# Substitutions in an antibody Fv against a DUF4377 protein

The target is a DUF4377 domain-containing protein from Flavobacteriaceae. Its sequence: MKAFILLFTLASLGFTKITQETVTMKASFDGFEDGYYYFTDEEDNNFYFETISKEAAEKYNLLEDEFIGETFEVTYKIETKTDENDEEYESYSIVKLQLIEEE

The site lay mostly on strands and mixed aromatic side chains with many acidic ones. All structures and outcomes here are a model's predictions, unverified by experiment.

The starting design: VH: EVQLVQSGAEVKKPGESLKISCKGSGYTFTDYFIGWVRQMPGKGLEWMGIIYAGDSYIRYSPSFQGQVTISADKSITTAYLQWSSLKASDTAMYYCARASPHDPHRFDHWGQGTLVTVSS VL: DIVMTQTPLSSPVTLGQPASISCRSSQSVKIVQKGDLLYWLQQRPGQPPRLLIYEATKRESGVPDRFSGSGAGTDFTLKISRVEAEDVGVYYCMQGLRSPVTFGGGTKVEIK

Here is the predicted structure of the unmutated complex.
């Protein structure tokens, strides 16, 4: 899924907030490997995320094995970035995590 | 121009220590991973592990965990592969390779290789 | 560990003829954000490996268009449309989805 960035011109005297879309999904944590946070959704699709917000990282330390296999509600954003070779790529970042506990 | 230049060939005896190097140039060293790959004589390729030069995050193949040490010195843009006690079975060609953090196994540049010979 | 199986082990080819190399992974190497994390490497005699194909189908910069990658999921193919003398060497597939990174056993391409 690609993020949409809505940009408004500043030609008027007002300012508008630029918002980035986020996506929320249910997925289990597979571990942190090679700079990436790995998750698998309920359909066995693999995802990896390059970064994690400070809020989520302070709430859940994913650099250790404690949460491997646990299911989260994962909220993430997608940003288009440019590498040093002027090639565009999509960067996936975790914005929010909430552990899902079942009875 | 991106270059990875490895240290020269080594002839060692079992039990000796060794540290070989891989110097990166022509790019921002701290923005990239360096991976190490072993090729035993007449054999295929084996991934040994990877280091992110920016923060020294390291991951080893289970087959090499505890057998080697991967490190980097970002002040001289150099990655290292190190043994505390070589075995004859460590005789091989060793390659370093670079990958970006958004595709950490797309090894787009490779060093020339370092031949390590360990014999009694 | 994801096991990568290559066939054939050896592919003798007449100059100017096509070559086809198969790679099968023991499980999917797809990641939603990028597609199949499947790579093809070429190792010419006496040289380091060289990246040819990434994401199963994308050619690395500077790689001739006679090299093409195809496939998805667990079945992948590298094709050389017209083999040249400089294409002699060993070709490896490699998966980069999960550590440890694993390689196929290699396919030797040689001129007969």

Binder residues carry H: (heavy chain) or L: (light chain), and target residues have no prefix. Numbering is sequential along each chain.

## H:His102Ile + L:Leu97Lys

H:His102 in CDR-H3 rested against target Tyr89 and made a backbone hydrogen bond to Tyr36. L:Leu97 in CDR-L3 touched Asn46 and bonded through its backbone to Tyr38. The pair was evaluated for its effect on binding, and the prediction was strongly unfavorable.

The model could not place this candidate reliably, and it was not kept. Losing the histidine ring or adding a charge near Asn46 may have been responsible.

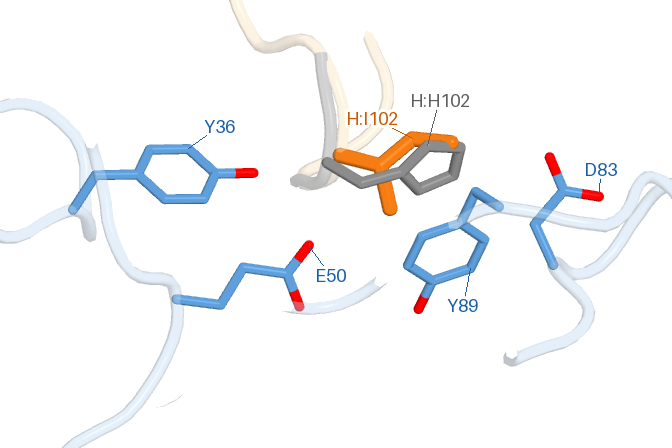
H:His102Ile, with the old side chain gray, the new one orange, and target Tyr36, Glu50, Asp83 and Tyr89 blue. Here and below, any dashes link polar atoms that lie close in one sampled model; the text counts only contacts that most of the models share.

## H:Pro104His + L:Ser99His

H:Pro104 in CDR-H3 lay against Tyr36, while L:Ser99 in CDR-L3 hydrogen-bonded to Asp34 and, by its backbone, to Glu33. In simulations, this candidate was predicted to bind about as favorably as the starting design, which was retained.

H:His104 hydrogen-bonded to Tyr36 and the Asp34 backbone, and L:His99 to Glu33 and Asp34. H:Arg59 gained a salt bridge to Glu33, while L:Arg98 lost its packing with Tyr38. The new polar bonds may only have repaid the cost of displacing water.

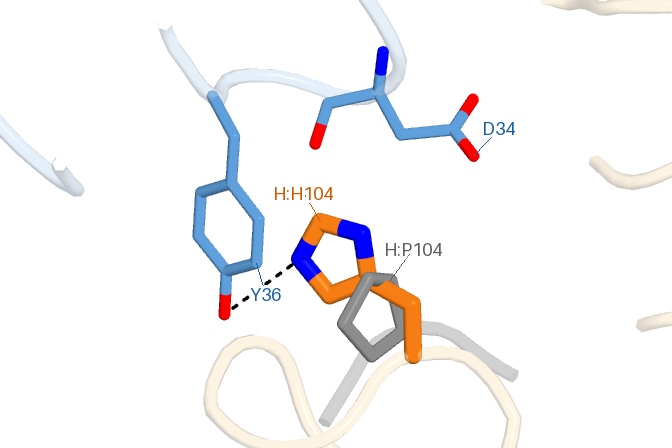
H:Pro104His beside target Asp34 and Tyr36.

## H:Phe33Tyr

H:Phe33 in CDR-H1 sat against Asp34. Adding a hydroxyl was predicted to leave complex formation essentially unaffected, and the substitution was not kept.

The tyrosine traded that packing for a hydrogen bond to the Asp34 backbone, apparently an even exchange.

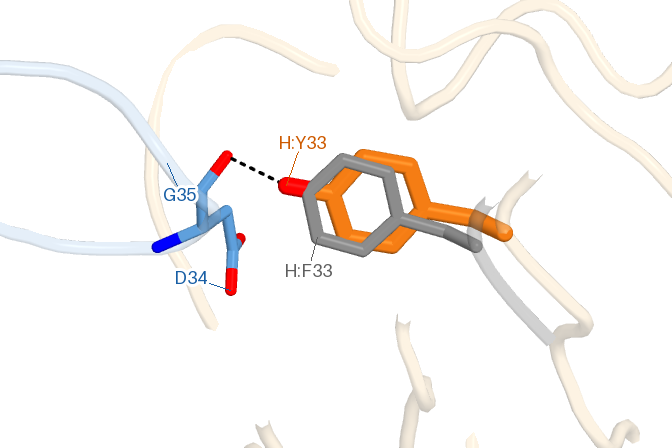
H:Phe33Tyr with target Asp34 and Gly35.

## H:Tyr27His + L:Lys30Tyr

H:Tyr27 only grazed Glu84, and L:Lys30 in CDR-L1 made a backbone hydrogen bond to Asn46. The computed effect on binding was neutral, so the starting design stayed.

Both contacts persisted, which suggested that neither depended much on the side chain.

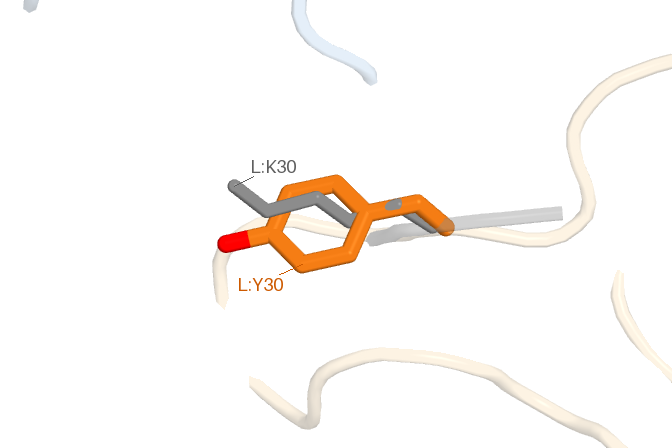
L:Lys30Tyr, with no target residue close enough to draw.

## H:Ser56Gly + H:Pro101Lys

H:Ser56 in CDR-H2 had no lasting target contact, and H:Pro101 in CDR-H3 bonded through its backbone to Tyr36. The candidate was predicted to bind more favorably than the starting design and became the best design so far.

The glycine made no steady contact either, and the lysine kept the backbone bond. H:Thr28 gained a hydrogen bond to Glu84, while L:Arg98 lost its salt bridge to Asp30. Positive charge may have suited the acidic surface, or greater flexibility may have let the loops settle, but neither substitution was tested alone.

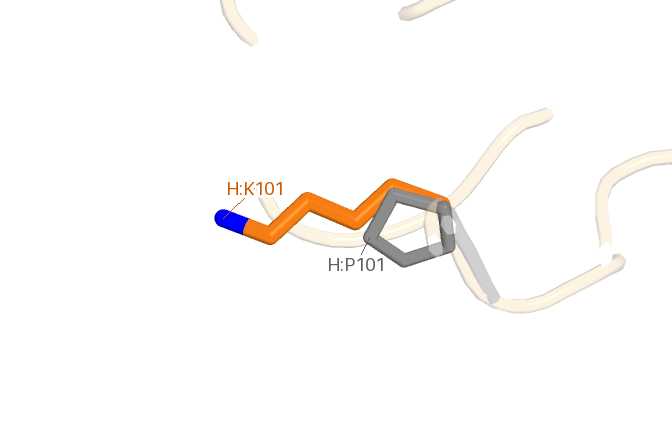
H:Pro101Lys, with no target residue within drawing range.

## H:Ile50Arg + L:Gln33Ile

H:Ile50 in CDR-H2 brushed Asp34. L:Gln33 in CDR-L1 lay among Phe47, Tyr48 and Tyr92 and hydrogen-bonded to the Tyr48 backbone. The pair was predicted to strongly disfavor complex formation and was dropped.

No dependable complex emerged. Isoleucine cannot make glutamine's side-chain hydrogen bonds, and arginine may have been too long for its position, so either could have contributed.

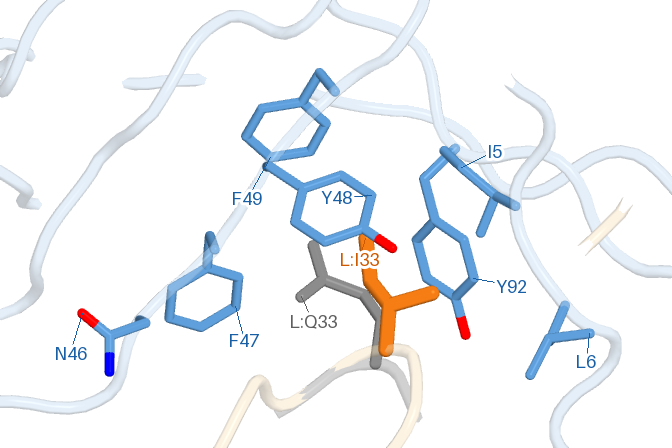
L:Gln33Ile near target Asn46, Phe47, Tyr48 and Tyr92.

## L:Ile31Lys

L:Ile31 in CDR-L1 nestled against Tyr38, Asn46, Phe47 and Tyr48. The predicted effect of lysine on binding was strongly unfavorable, and the candidate was discarded.

Its position on the target was uncertain. This largely aromatic patch probably could not compensate a charged amine for the loss of surrounding water.

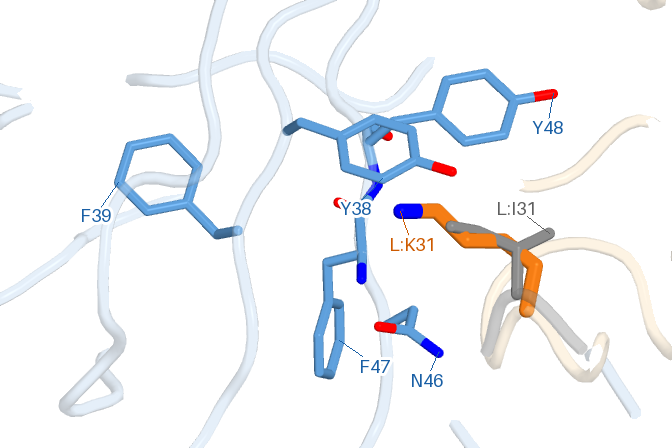
L:Ile31Lys among target Tyr38, Asn46, Phe47 and Tyr48.

## H:Ser100Ala

H:Ser100 in CDR-H3 made no persistent contact with the target. In simulations, the alanine variant was predicted to bind more favorably than the best design so far and replaced it.

Alanine also stayed clear of the target, but nearby contacts changed. H:Arg106 gained a salt bridge to Glu87, and H:His102 exchanged hydrogen bonds with Glu50 and Tyr89 for one with Asp83. Removing the hydroxyl may have let the loop sit better against this acidic stretch.

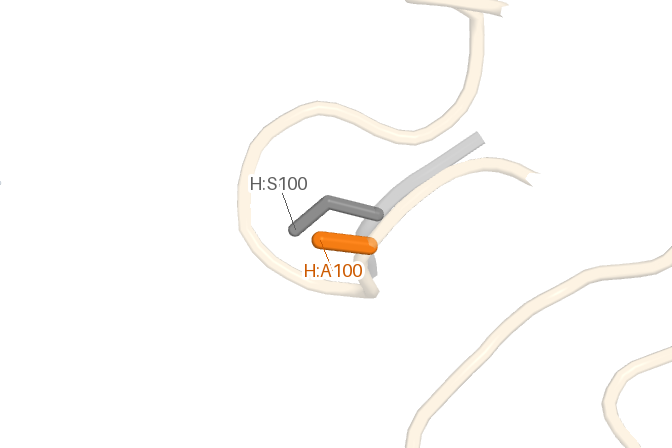
H:Ser100Ala, with no target residue near enough to show.

## H:His102Trp + L:Leu37Trp

H:His102 now bonded to Asp83 as well as contacting Tyr36 and Tyr89, and L:Leu37 in CDR-L1 leaned on Tyr48. The tryptophans were predicted to disfavor complex formation severely and were not kept.

The model found no trustworthy arrangement. Either large ring may have crowded the interface.

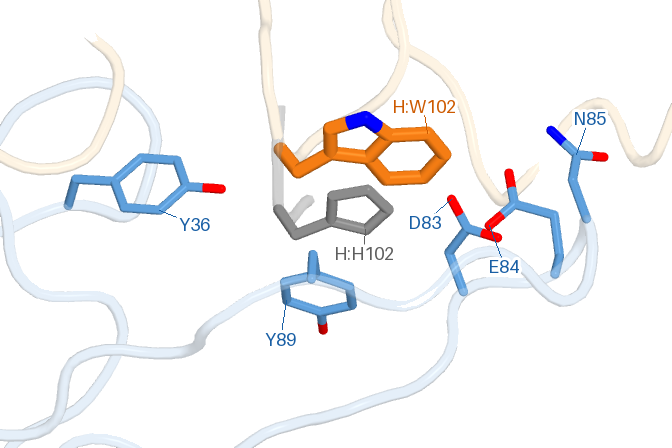
H:His102Trp with target Tyr36, Asp83, Glu84, Asn85 and Tyr89.

## L:Ile31Ser

L:Ile31 still occupied the patch formed by Tyr38, Asn46, Phe47 and Tyr48. Serine was evaluated there, and the computed call on binding was strongly unfavorable, so isoleucine stayed.

Serine reached only Tyr48, and H:Tyr57 lost its hydrogen bond to Asp34. New packing elsewhere, including L:Val32 against Tyr92, apparently could not make up for leaving the patch underfilled.

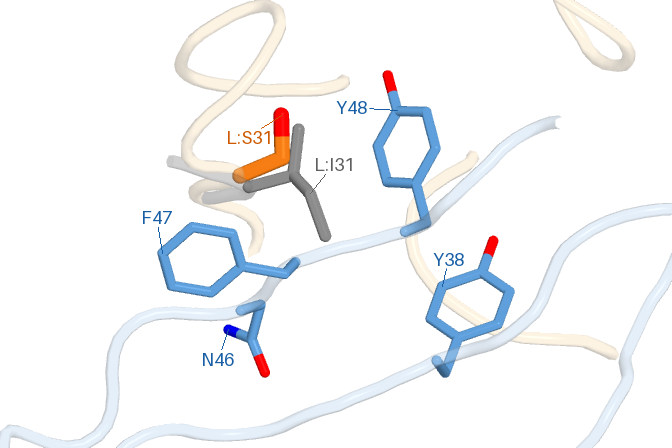
L:Ile31Ser facing target Tyr38, Asn46, Phe47 and Tyr48.

## H:Asp103Leu

H:Asp103 in CDR-H3 made only glancing contact with Tyr36. This candidate was predicted to bind less favorably than the best design so far and was set aside.

Leucine was just as peripheral. Despite some added packing nearby, the H:Arg106 salt bridge to Glu87 disappeared, as did the hydrogen bonds from H:His102 to Tyr36 and H:Tyr57 to Asp34. The aspartate may therefore have helped to shape the loop.

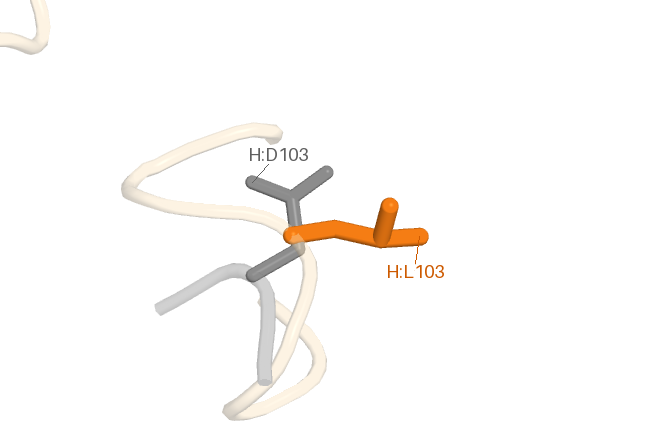
H:Asp103Leu, with no target residue close enough to appear.

## H:Gly54Asp + L:Ile31Leu

H:Gly54 in CDR-H2 had no regular target contact, whereas L:Ile31 touched Tyr38 and the strand from Asn46 to Tyr48. The pair was predicted to strongly disfavor complex formation and was rejected.

The aspartate found no steady partner, and leucine kept the strand contacts but lost Tyr38. Leucine's different branching may have fitted poorly, or the acidic target may have repelled the added charge. This candidate could not distinguish the two.

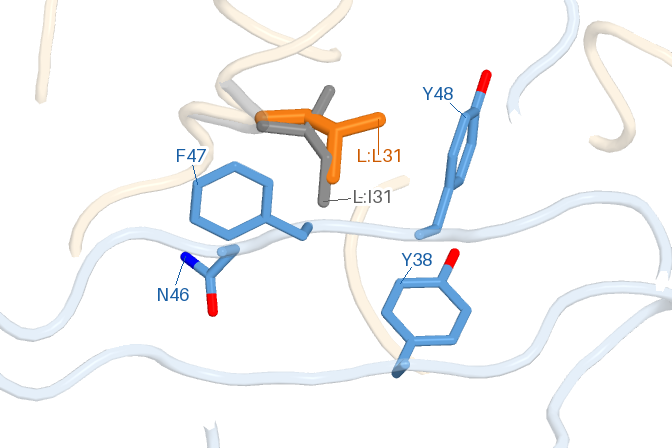
L:Ile31Leu alongside target Tyr38, Asn46, Phe47 and Tyr48.

## L:Leu97Phe

By this stage, L:Leu97 held only its backbone hydrogen bond to Tyr38. The predicted effect of phenylalanine on binding was favorable, and the candidate became the best design so far.

Phenylalanine preserved that bond and lay against Asn46. Its broad ring probably covered the amide better than leucine had, outweighing the loss of the L:Lys30 backbone bond to Asn46 and of L:Gln33 packing with Tyr48.

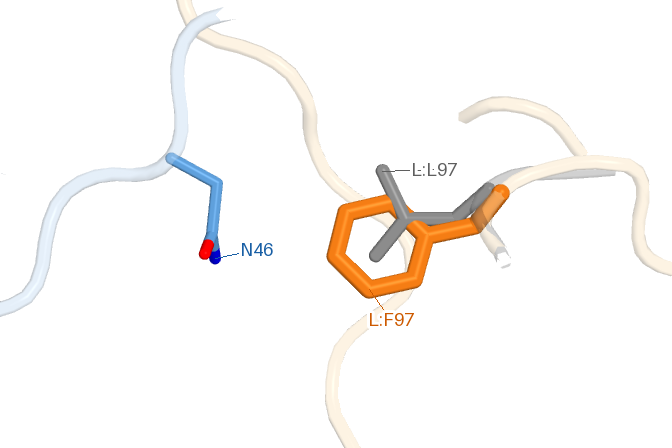
L:Leu97Phe next to target Asn46.

## L:Leu37Phe

L:Leu37 rested against Tyr48. In simulations, the phenylalanine variant was predicted to bind far less favorably than the best design so far, so leucine remained.

The ring still touched Tyr48, and hydrogen bonds appeared elsewhere, including one from L:Tyr54 to Glu87. The contacts did not explain the result, although poor tolerance of bulk would also fit the earlier tryptophan candidate.

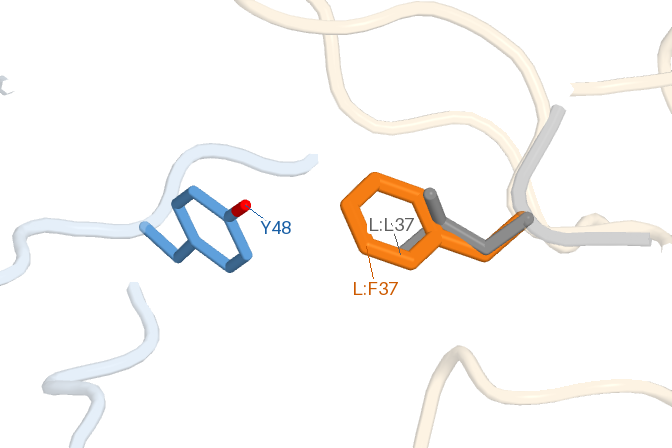
L:Leu37Phe beside target Tyr48.

## H:Gly26Val

H:Gly26 in CDR-H1 scarcely reached Glu84. Valine was predicted to leave complex formation about the same and was not carried forward.

It made no lasting target contact, so the position was probably too peripheral to matter.

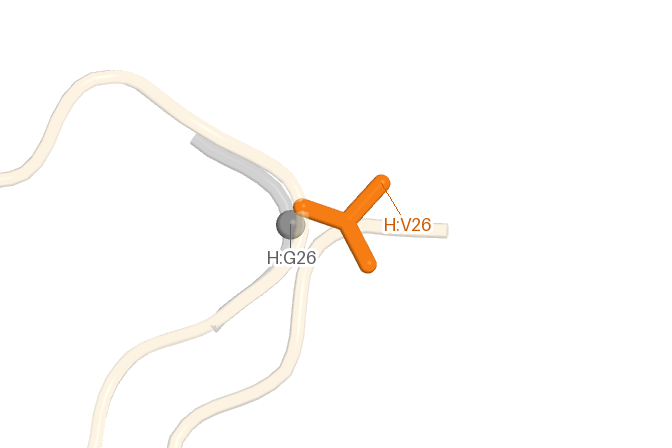
H:Gly26Val, with no target residue near enough to include.

## H:Ser56Gly + H:Ser100Ala + H:Pro101Lys + L:Leu97Phe

The best design overall combined these substitutions. It was predicted to bind far more favorably than the start, and its interface was modelled with confidence.

Its sequence: VH: EVQLVQSGAEVKKPGESLKISCKGSGYTFTDYFIGWVRQMPGKGLEWMGIIYAGDGYIRYSPSFQGQVTISADKSITTAYLQWSSLKASDTAMYYCARAAKHDPHRFDHWGQGTLVTVSS VL: DIVMTQTPLSSPVTLGQPASISCRSSQSVKIVQKGDLLYWLQQRPGQPPRLLIYEATKRESGVPDRFSGSGAGTDFTLKISRVEAEDVGVYYCMQGFRSPVTFGGGTKVEIK

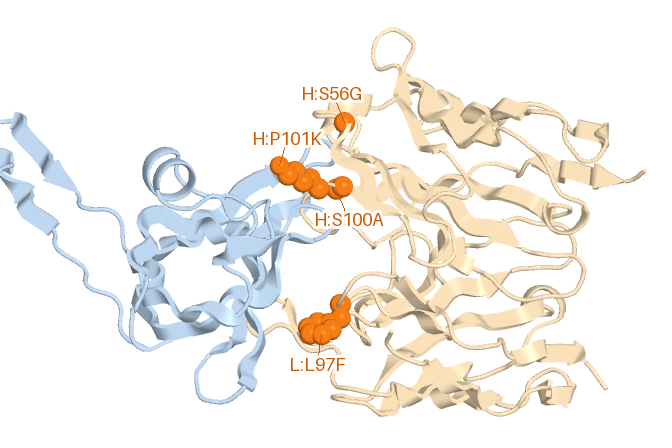
The whole final complex, with the target pale blue, the binder pale orange and the substituted side chains as orange spheres.

## What the predictions favored

On the light chain, the predictions favored a close fit to the target's aromatic patch. The clearest preferences were isoleucine at L:31, leucine at L:37 against Tyr48, and phenylalanine at L:97 against Asn46. L:Val32 and L:Gln33 added hydrogen bonds to the target's backbone, though neither was tested alone.

Around the acidic residues, the favored design offered basic or hydrogen-bonding side chains: L:Arg98 to Glu33, H:Tyr57 and H:His105 to Asp34, H:His102 to Asp83, and H:Arg106 to Glu87. Positions with little side-chain contact also mattered, probably through loop shape or charge. The model preferred alanine at H:100, aspartate at H:103, and glycine at H:56 together with lysine at H:101.

Extra hydrogen bonds and changes at the rim did not reliably improve predicted binding. The predictions argued against a charged or small polar residue at L:31, an aromatic ring at L:37 and leucine at H:103. They also suggested caution in replacing H:His102 or L:Gln33, although that evidence came only from paired substitutions.